# Reshaping an antibody against a PAS domain protein

The target is a PAS domain S-box protein from Clostridia, possibly a single domain of it.

Target sequence: MLYEKLDRGVVFQDAGERILAANPAAEKILGFDEEKLLGHTFGDLQLKSLKKESSIEDKENSILVTRIFNSQKGVDLWIKARWEPILRQGDGTPHAFCIFLEDITERKRIEQELKEKFLAVELEREI

Starting antibody Fv, with each chain numbered sequentially: VH: QVQLVQSGAEVKKPGSSVKVSCKASGYIFLGSYSHWVRQAPGQGLEWMGWIKLLSGKTQYNEKFKGRVTITADKSTSTAYMELSSLRSEDTAVYYCARREAGQTYWGQGTTVTVSS VL: DIQMTQSPSSLSASVGDRVTITCKASQNIDGDVAWYQQKPGKAPKSLISSAGTLQSGVPSRFSGSGSGTDFTLTISSLQPEDFATYFCQQRDSYPYTFGQGTKVEIK

In silico complex, binder last:
């Protein structure tokens, strides 16, 4: 119930990075119905920028900020993605991953607007 | 391991309806889909549609033009397929297949015979 | 609708033979092709998903490959339990469609 109603995207992958499930928020963010995602990697779907980069033990490397094209909306979105490994008991290798997705497009727009306003103020004060 | 048990064989007259059940053991995974596939005698396989078990969302093969209705009861882990306005061409074995956690599990099949 | 055409429709082979079955799609698809084995009077059994991903409990002598319109299932060394009918299925576009089947018989 909560999984289905979260405003944050949630995706489960197996150890081979194939999608096992995606909640409704993830469908909207990625621009795909879940049933079309199942069994694919992000690379298979031309979402290649959504790749985990490093060791599961490095929290800073478990977070990615990137852009994806959302074909259903017809626009690029800025996405913050965080991989949480699900480990096999005994050897610590990943059995699966839970991926949290956040659309941060509006936050990026606001940040850019604020930077531009600050620069404009600084240029007026330098004379 | 998921086991799927379907309801028993049915003999039906043209114009009537049939409802086949498919009960699974175990809990329902978040991304679990129940598919329905049929096979006429001596023929290949034909996909009829699916239901997402936890949400009730459905997708149908347009060939059946609203004659097929797929439903689910989450509390019993059971999917249902109802085919209406039966014709002799609907004589087939009807299978449920569950796609779950990267695997596909099949029920034993339900024979439906449509004869006058 | 995407049509899936299997070749051959039947074949005879001996235990130990390498068997290759092909499936051709009527248009390009993104490799979401599944392969199934069916014995007489039994439900299908899933072998391969996503063109090349082996299903749990399926022997490693089964493999799949392909892209675009051309897909193959290979049995590297045929065993007595492998005499059956094999189907491909595309799961790229609705309605999902199956090939007509390939019957593998003992020589």
């Amino acid at each position: 119930m909560l999984y289905e109603k979260l405003d944050r995207g949630v995706v489960f992958q197996d150890a081979g990075e194939r999608i096992l499930a995606a909640n409704p928020a993830a469908e909207k963010i990625l621009g795909f119905d879940e049933e079309k995602l199942l069994g694919h990697t992000f690379g298979d779907l031309q979402l290649k920028s959504l790749k985990k980069e490093s060791s599961i033990e490095d929290k800073e490397n478990s977070i990615l900020v990137t852009r994806i094209f959302n074909s259903q909306k017809g626009v690029d979105l800025w996405i913050k993605a965080r991989w949480e490994p699900i480990l096999r008991q005994g050897d610590g290798t990943p059995h699966a991953f839970c991926i949290f997705l956040e659309d941060i497009t509006e936050r990026k727009r606001i940040e850019q607007e604020l930077k531009e306003k600050f620069l404009a103020v600084e240029l007026e004060r330098e004379i | 391991q998921v086991q799927l048990v379907q309801s028993g064989a049915e003999v039906k007259k043209p114009g009537s309806s049939v409802k086949v059940s498919c009960k699974a053991s175990g809990y329902i995974f978040l991304g679990s889909y129940s598919h329905w596939v049929r096979q006429a005698p001596g023929q290949g396989l034909e996909w009829m549609g699916w239901i997402k078990l936890l949400s009730g969302k459905t997708q149908y093969n347009e060939k059946f033009k609203g004659r097929v209705t797929i439903t689910a009861d989450k509390s019993t882990s059971t999917a249902y397929m109802e085919l209406s306005s039966l014709r002799s061409e609907d004589t087939a074995v009807y299978y449920c297949a569950r796609r779950e956690a990267g695997q596909t599990y099949w029920g034993q099949g339900t024979t439906v015979t449509v004869s006058s | 609708d995407i049509q899936m055409t299997q070749s051959p429709s039947s074949l005879s082979a001996s235990v130990g033979d390498r068997v290759t079955i092909t499936c051709k799609a009527s248009q390009n698809i993104d490799g979401d092709v599944a392969w199934y084995q069916q014995k007489p009077g039994k439900a299908p059994k899933s072998l391969i998903s996503s063109a090349g991903t082996l299903q749990s409990g399926v022997p490693s002598r089964f493999s799949g490959s392909g892209s675009g319109t051309d897909f193959t299932l290979t049995i590297s060394s045929l065993q007595p339990e492998d005499f059956a009918t094999y189907f491909c299925q595309q799961r790229d576009s609705y309605p999902y469609t199956f090939g007509q089947g390939t019957k593998v018989e003992i020589k």

All structures here are computer predictions, and every outcome is calculated from the modelled interface rather than measured.

## 1. Heavy-chain L30Y, G31I and W50K

Together, heavy-chain L30Y, G31I and W50K are predicted to be severely damaging. In the parent, the best design so far, L30 packs against target Y3 and F12, G31 grazes the surface around target A21, and W50 rests on target E35. The variant cannot be placed reliably, so its contacts are unknown, though bulkier residues at 30 and 31 may crowd the interface.

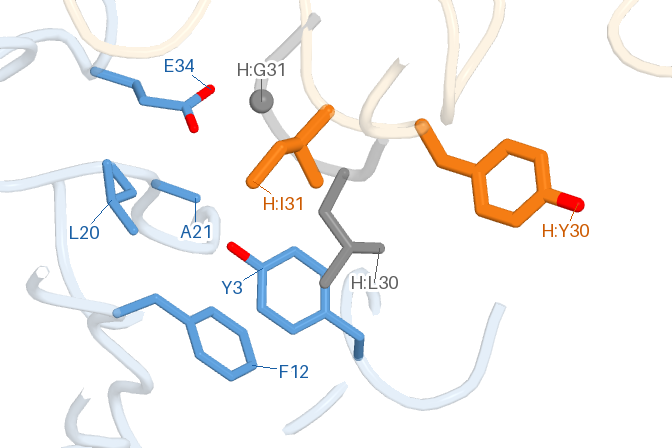
Heavy-chain G31I and L30Y near target Y3, F12, L20, A21 and E34, with old side chains gray, new ones orange and target residues blue. In every panel, a dashed line is a polar contact in that particular model; a bond that most other predictions lack is treated as absent in the text.

## 2. Heavy-chain R99Q, light-chain D32S and D92T

Heavy-chain R99Q with light-chain D32S and D92T is predicted to be tolerated, and the parent stays. Q99 gives up a salt bridge to target E35, but light-chain R91 forms one instead, which may compensate. S32 still hydrogen bonds to target H40, and T92 keeps the backbone hydrogen bond to target K36.

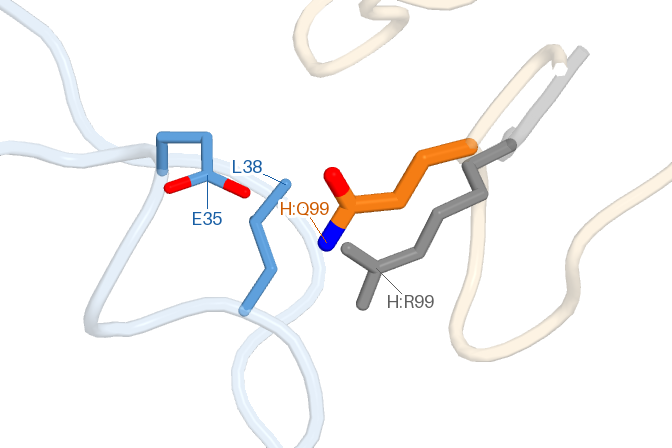
Heavy-chain R99Q beside target E35 and L38.

## 3. Heavy-chain K57R

Heavy-chain K57R comes out level in the prediction and is not kept. Lysine only brushes target E27, whereas arginine forms a salt bridge with it. The new pairing may do little more than repay the cost of pulling charged groups away from water.

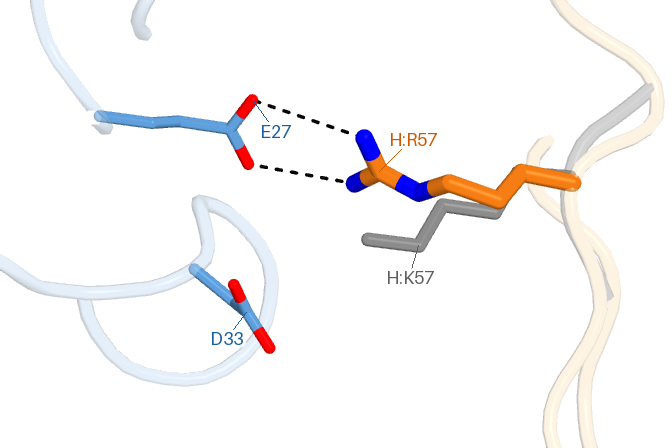
Heavy-chain K57R with target E27 and D33.

## 4. Heavy-chain F29M, L30N and R99Y

With heavy-chain F29M, L30N and R99Y, the antibody is predicted to bind far worse. The parent's F29 lies against target L20 and A21, L30 against target Y3 and F12, and R99 pairs with target E35. No dependable complex emerges. A polar asparagine on a hydrophobic patch and a lost positive charge are both plausible causes.

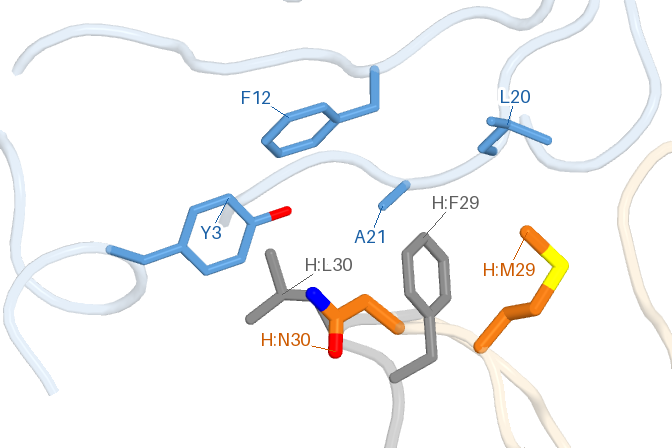
Heavy-chain L30N and F29M near target Y3, F12, L20 and A21.

## 5. Light-chain D30E, T53D and Y94Q

Light-chain D30E, T53D and Y94Q put the design far behind in the prediction. D30 has no stable contact in the parent, but T53 hydrogen bonds to target R18, and Y94 bonds to target E35 while leaning on target K36. Aspartate might seem a natural partner for R18, but the variant's placement is too uncertain to show whether they pair.

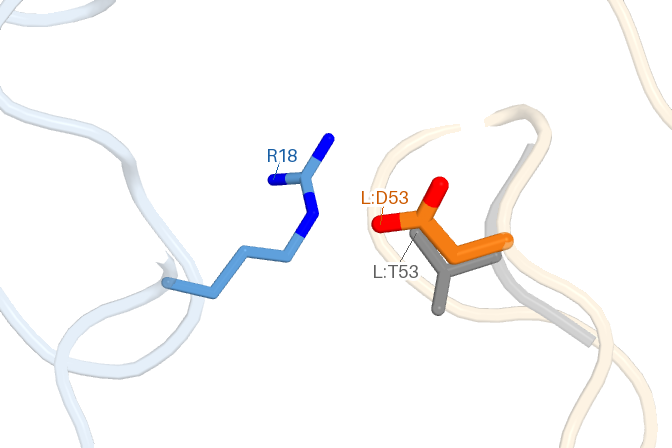
Light-chain T53D near target R18, with the variant laid onto the parent's pose.

## 6. Heavy-chain L30F and G31P, light-chain Y94R

Combining heavy-chain L30F and G31P with light-chain Y94R is predicted to be highly damaging, and leaves no trustworthy binding geometry. Proline could distort the loop that presents position 30 to target Y3 and F12. Arginine would also put a positive charge where tyrosine lay against target K36.

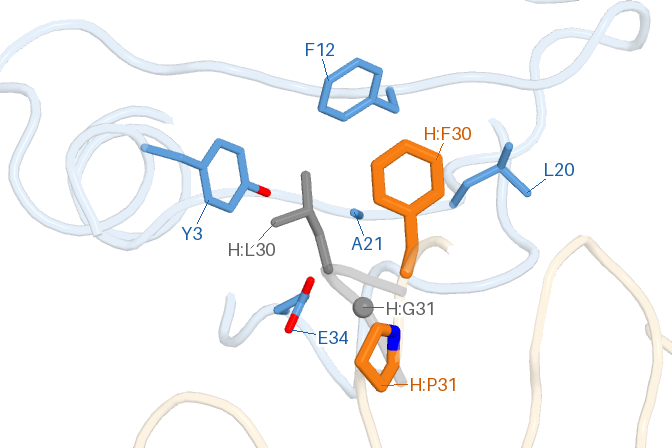
Heavy-chain L30F and G31P overlaid on the parent's pose, near target Y3, F12, L20, A21 and E34.

## 7. Heavy-chain K57Y

Heavy-chain K57Y is predicted to make binding much worse. The original lysine only skims target E27 and the variant has no reliable placement, so contacts do not explain the drop. Since arginine is tolerated, this position may prefer a flexible, positive side chain near the target's acids.

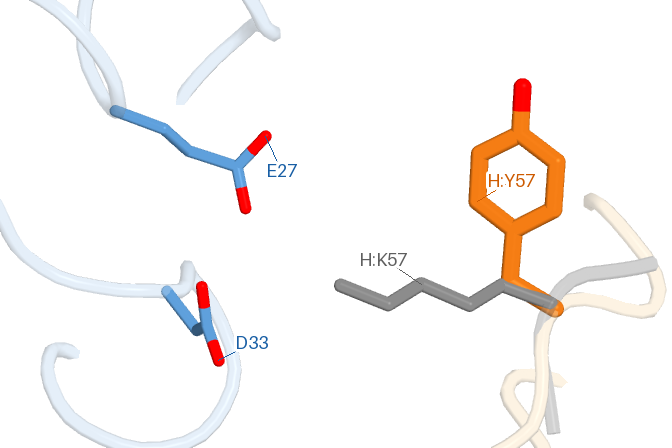
Heavy-chain K57Y with target E27 and D33.

## 8. Heavy-chain Y33M and R99Y, light-chain S50Q

The design with heavy-chain Y33M and R99Y plus light-chain S50Q comes out far behind in the prediction. In the parent, Y33 hydrogen bonds to target E34 and nestles against target E34, E35 and L38. R99 pairs with target E35, and S50 bonds to the backbone of target G39. The new contacts are unresolved, but methionine offers neither tyrosine's ring nor its hydroxyl.

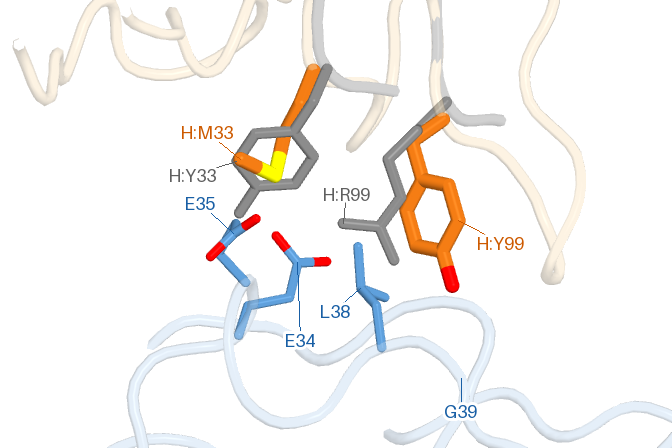
Heavy-chain Y33M and R99Y overlaid on the parent's pose, near target E34, E35, L38 and G39.

## 9. Heavy-chain Y33H, light-chain S50W and D92E

Heavy-chain Y33H with light-chain S50W and D92E is predicted to bind far worse, with no convincing fit to the target. Histidine may not reach target E34 as tyrosine does, and tryptophan may be too large beside target G39. Position 92 holds target K36 through its backbone, making it a less obvious suspect.

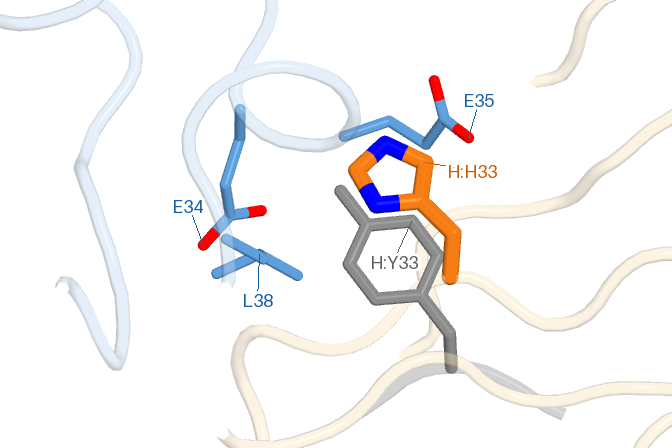
Heavy-chain Y33H beside target E34, E35 and L38.

## 10. Light-chain G31K

Light-chain G31K is predicted to be advantageous, and this design becomes the parent. Neither glycine nor lysine makes a persistent target contact here, so the contacts leave the gain unexplained. Attraction to nearby target D44 is one possibility.

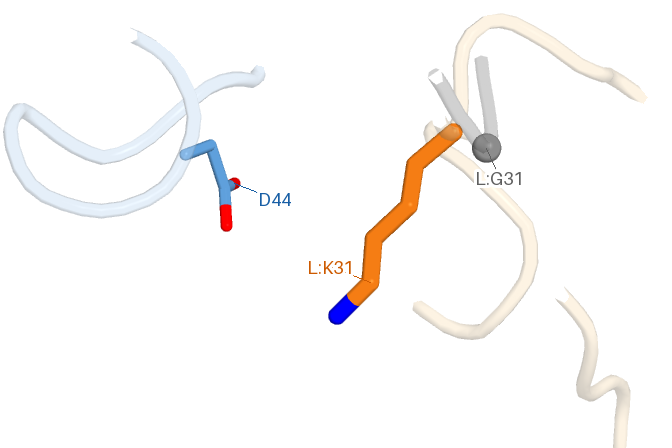
Light-chain G31K near target D44.

## 11. Light-chain Y96F

With light-chain Y96F, the design is predicted to bind worse. Phenylalanine still lies against target E35 but lacks the hydroxyl that hydrogen bonded to it, and light-chain Y94 loses its bond to E35 too. A ring alone seems insufficient beside this carboxylate.

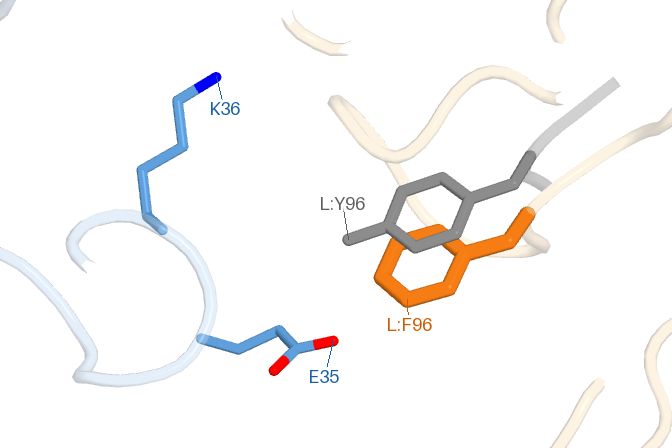
Light-chain Y96F with target E35 and K36.

## 12. Heavy-chain L30S and R99Y, light-chain Y94F

Heavy-chain L30S and R99Y with light-chain Y94F are predicted to be very damaging. They remove the leucine touching target M1, Y3 and F12, along with a charge and a hydroxyl directed at target E35. The modelled complex is unreliable, and any of these losses could contribute.

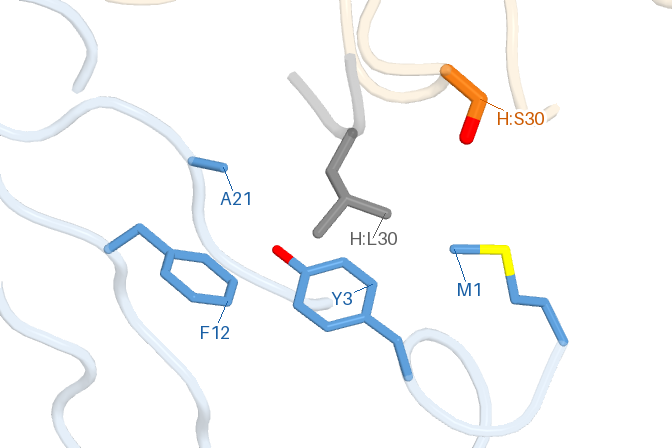
Heavy-chain L30S overlaid on the parent's pose, near target M1, Y3, F12 and A21.

## 13. Heavy-chain L54N and E100D, light-chain D32F

Heavy-chain L54N and E100D with light-chain D32F leave the prediction about even, and none is kept. N54 just reaches target E4, while position 100 still has no steady contact. The new phenylalanine trades a hydrogen bond to target H40 for packing against target F32, K36, H40 and L45.

Elsewhere, target E35 gains hydrogen bonds from heavy-chain H35 and R99 but loses that from light-chain Y94, and heavy-chain F29 slips off target A21. The gains and losses may cancel.

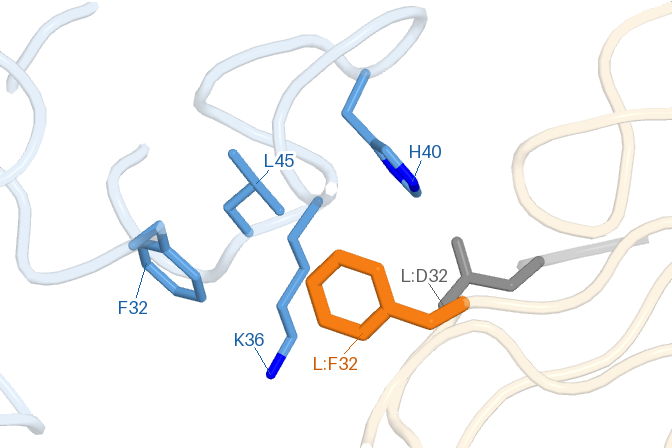
Light-chain D32F among target F32, K36, H40 and L45.

## 14. Heavy-chain L30I and G31A, light-chain D32S

Heavy-chain L30I and G31A with light-chain D32S come out ahead in the prediction, and all are carried forward. I30 keeps target Y3 but lets go of target M1 and F12. A31 packs against target A21, which glycine only grazed, while S32 loses the hydrogen bond to target H40.

Heavy-chain H35 and W50 now hydrogen bond to target E35, and light-chain D30 to target Q46. Light-chain Y94 loses its bond to E35, and heavy-chain F29 leaves A21. Alanine's methyl may fill a small gap, but no change can be credited alone.

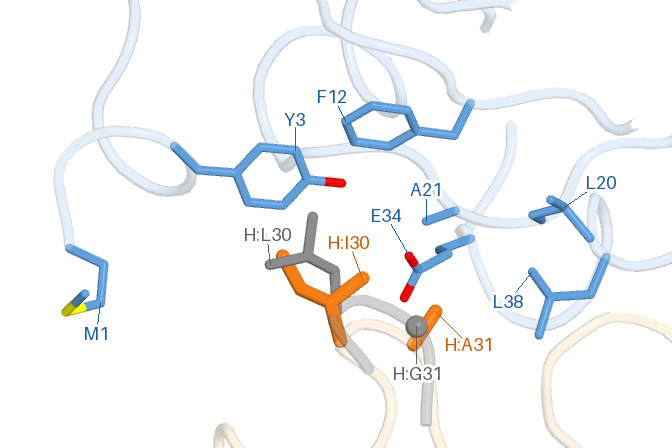
Heavy-chain L30I and G31A near target M1, Y3, F12, L20, A21, E34 and L38.

## 15. Heavy-chain G102L

Heavy-chain G102L is predicted to bind better and joins the parent. Glycine hardly reaches target L20, while leucine settles against target L20 and G39, probably burying more nonpolar surface. Other heavy-chain contacts shift too: A31 packs against target L38, H35 against target E35, and K57 forms a salt bridge with target E27, although W50 loses its hydrogen bond to E35.

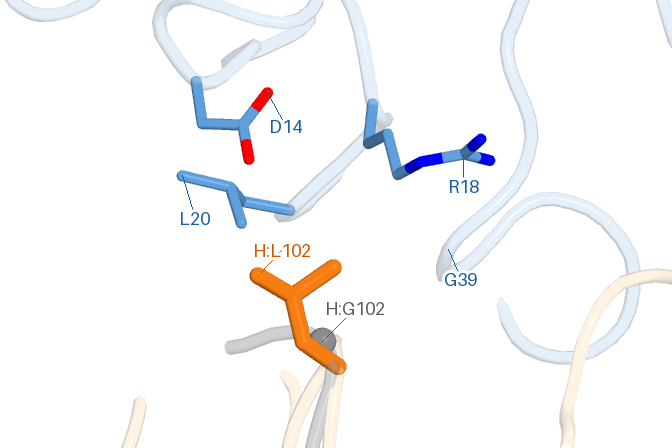
Heavy-chain G102L with target D14, R18, L20 and G39.

## 16. Light-chain D92Y

Light-chain D92Y is predicted to be tolerated, and the parent is unchanged. The hydrogen bond to target K36 survives. It comes from the antibody's backbone, which probably explains why such a different side chain matters so little.

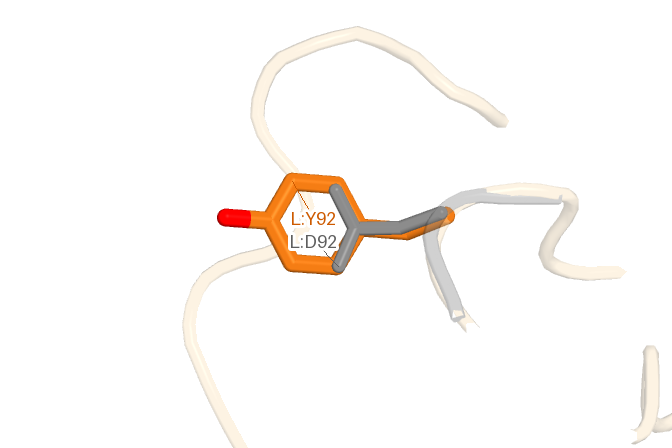
Light-chain D92Y, with no target residue close enough to be drawn.

## 17. Light-chain N28M, T53I and S93P

Light-chain N28M, T53I and S93P fall behind in the prediction. I53 still lies against target R18 but cannot make threonine's hydrogen bond. M28 loses a glancing contact with target Q46, and position 93 still just brushes target K36. Light-chain K31 also loses the salt bridge it makes with target D44 in this parent. The lost polar contacts may account for the decline.

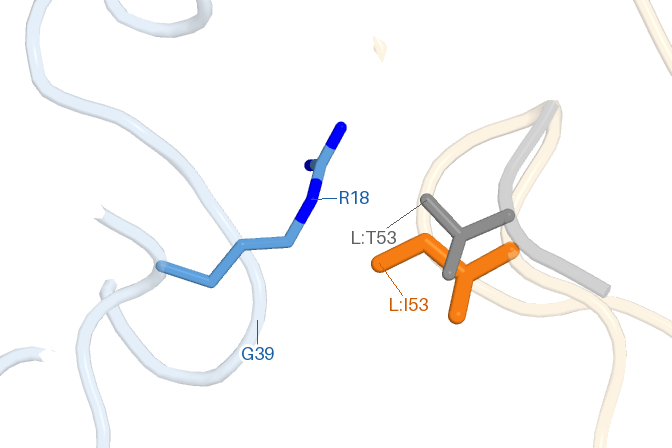
Light-chain T53I beside target R18 and G39.

## What this target wants from a binder

Design 15 is the best overall and is predicted to bind far better than the start. It carries heavy-chain L30I, G31A and G102L, and light-chain G31K and D32S.

Final sequence: VH: QVQLVQSGAEVKKPGSSVKVSCKASGYIFIASYSHWVRQAPGQGLEWMGWIKLLSGKTQYNEKFKGRVTITADKSTSTAYMELSSLRSEDTAVYYCARREALQTYWGQGTTVTVSS VL: DIQMTQSPSSLSASVGDRVTITCKASQNIDKSVAWYQQKPGKAPKSLISSAGTLQSGVPSRFSGSGSGTDFTLTISSLQPEDFATYFCQQRDSYPYTFGQGTKVEIK

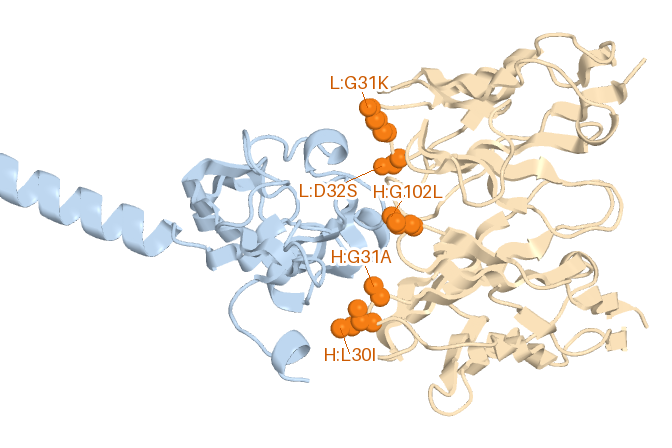
The final complex, with the target pale blue, the antibody pale orange and side chains that differ from the start as orange spheres.

The predictions favor hydrogen bond donors and positive charges around the target's acids. Heavy-chain Y33 and K52 hold target E34, while heavy-chain H35, W50 and R99 and light-chain Y96 surround target E35. The Y96 hydroxyl has the most direct support. Lysine or arginine suits heavy-chain 57 near target E27, and lysine suits light-chain 31 near target D44.

Nonpolar heavy-chain residues cover the neighboring surface: F29 and L102 on target L20, I30 on target Y3, and a small A31 on target A21 and L38. Of these, only L102 is tested alone. Light-chain hydroxyls add polar contacts, with S50 at target G39 and H40, T53 at target R18, and Y94 at target D33. Light-chain 32 and 92 accept varied side chains.

The predictions argue against tyrosine at heavy-chain 57 and phenylalanine at light-chain 96. More tentatively, since these changes come only in combinations, they disfavor replacing heavy-chain Y33 or light-chain S50, T53 or Y94. The same caution applies in the heavy chain to small polar residues at 30, isoleucine or proline at 31, and tyrosine at 99.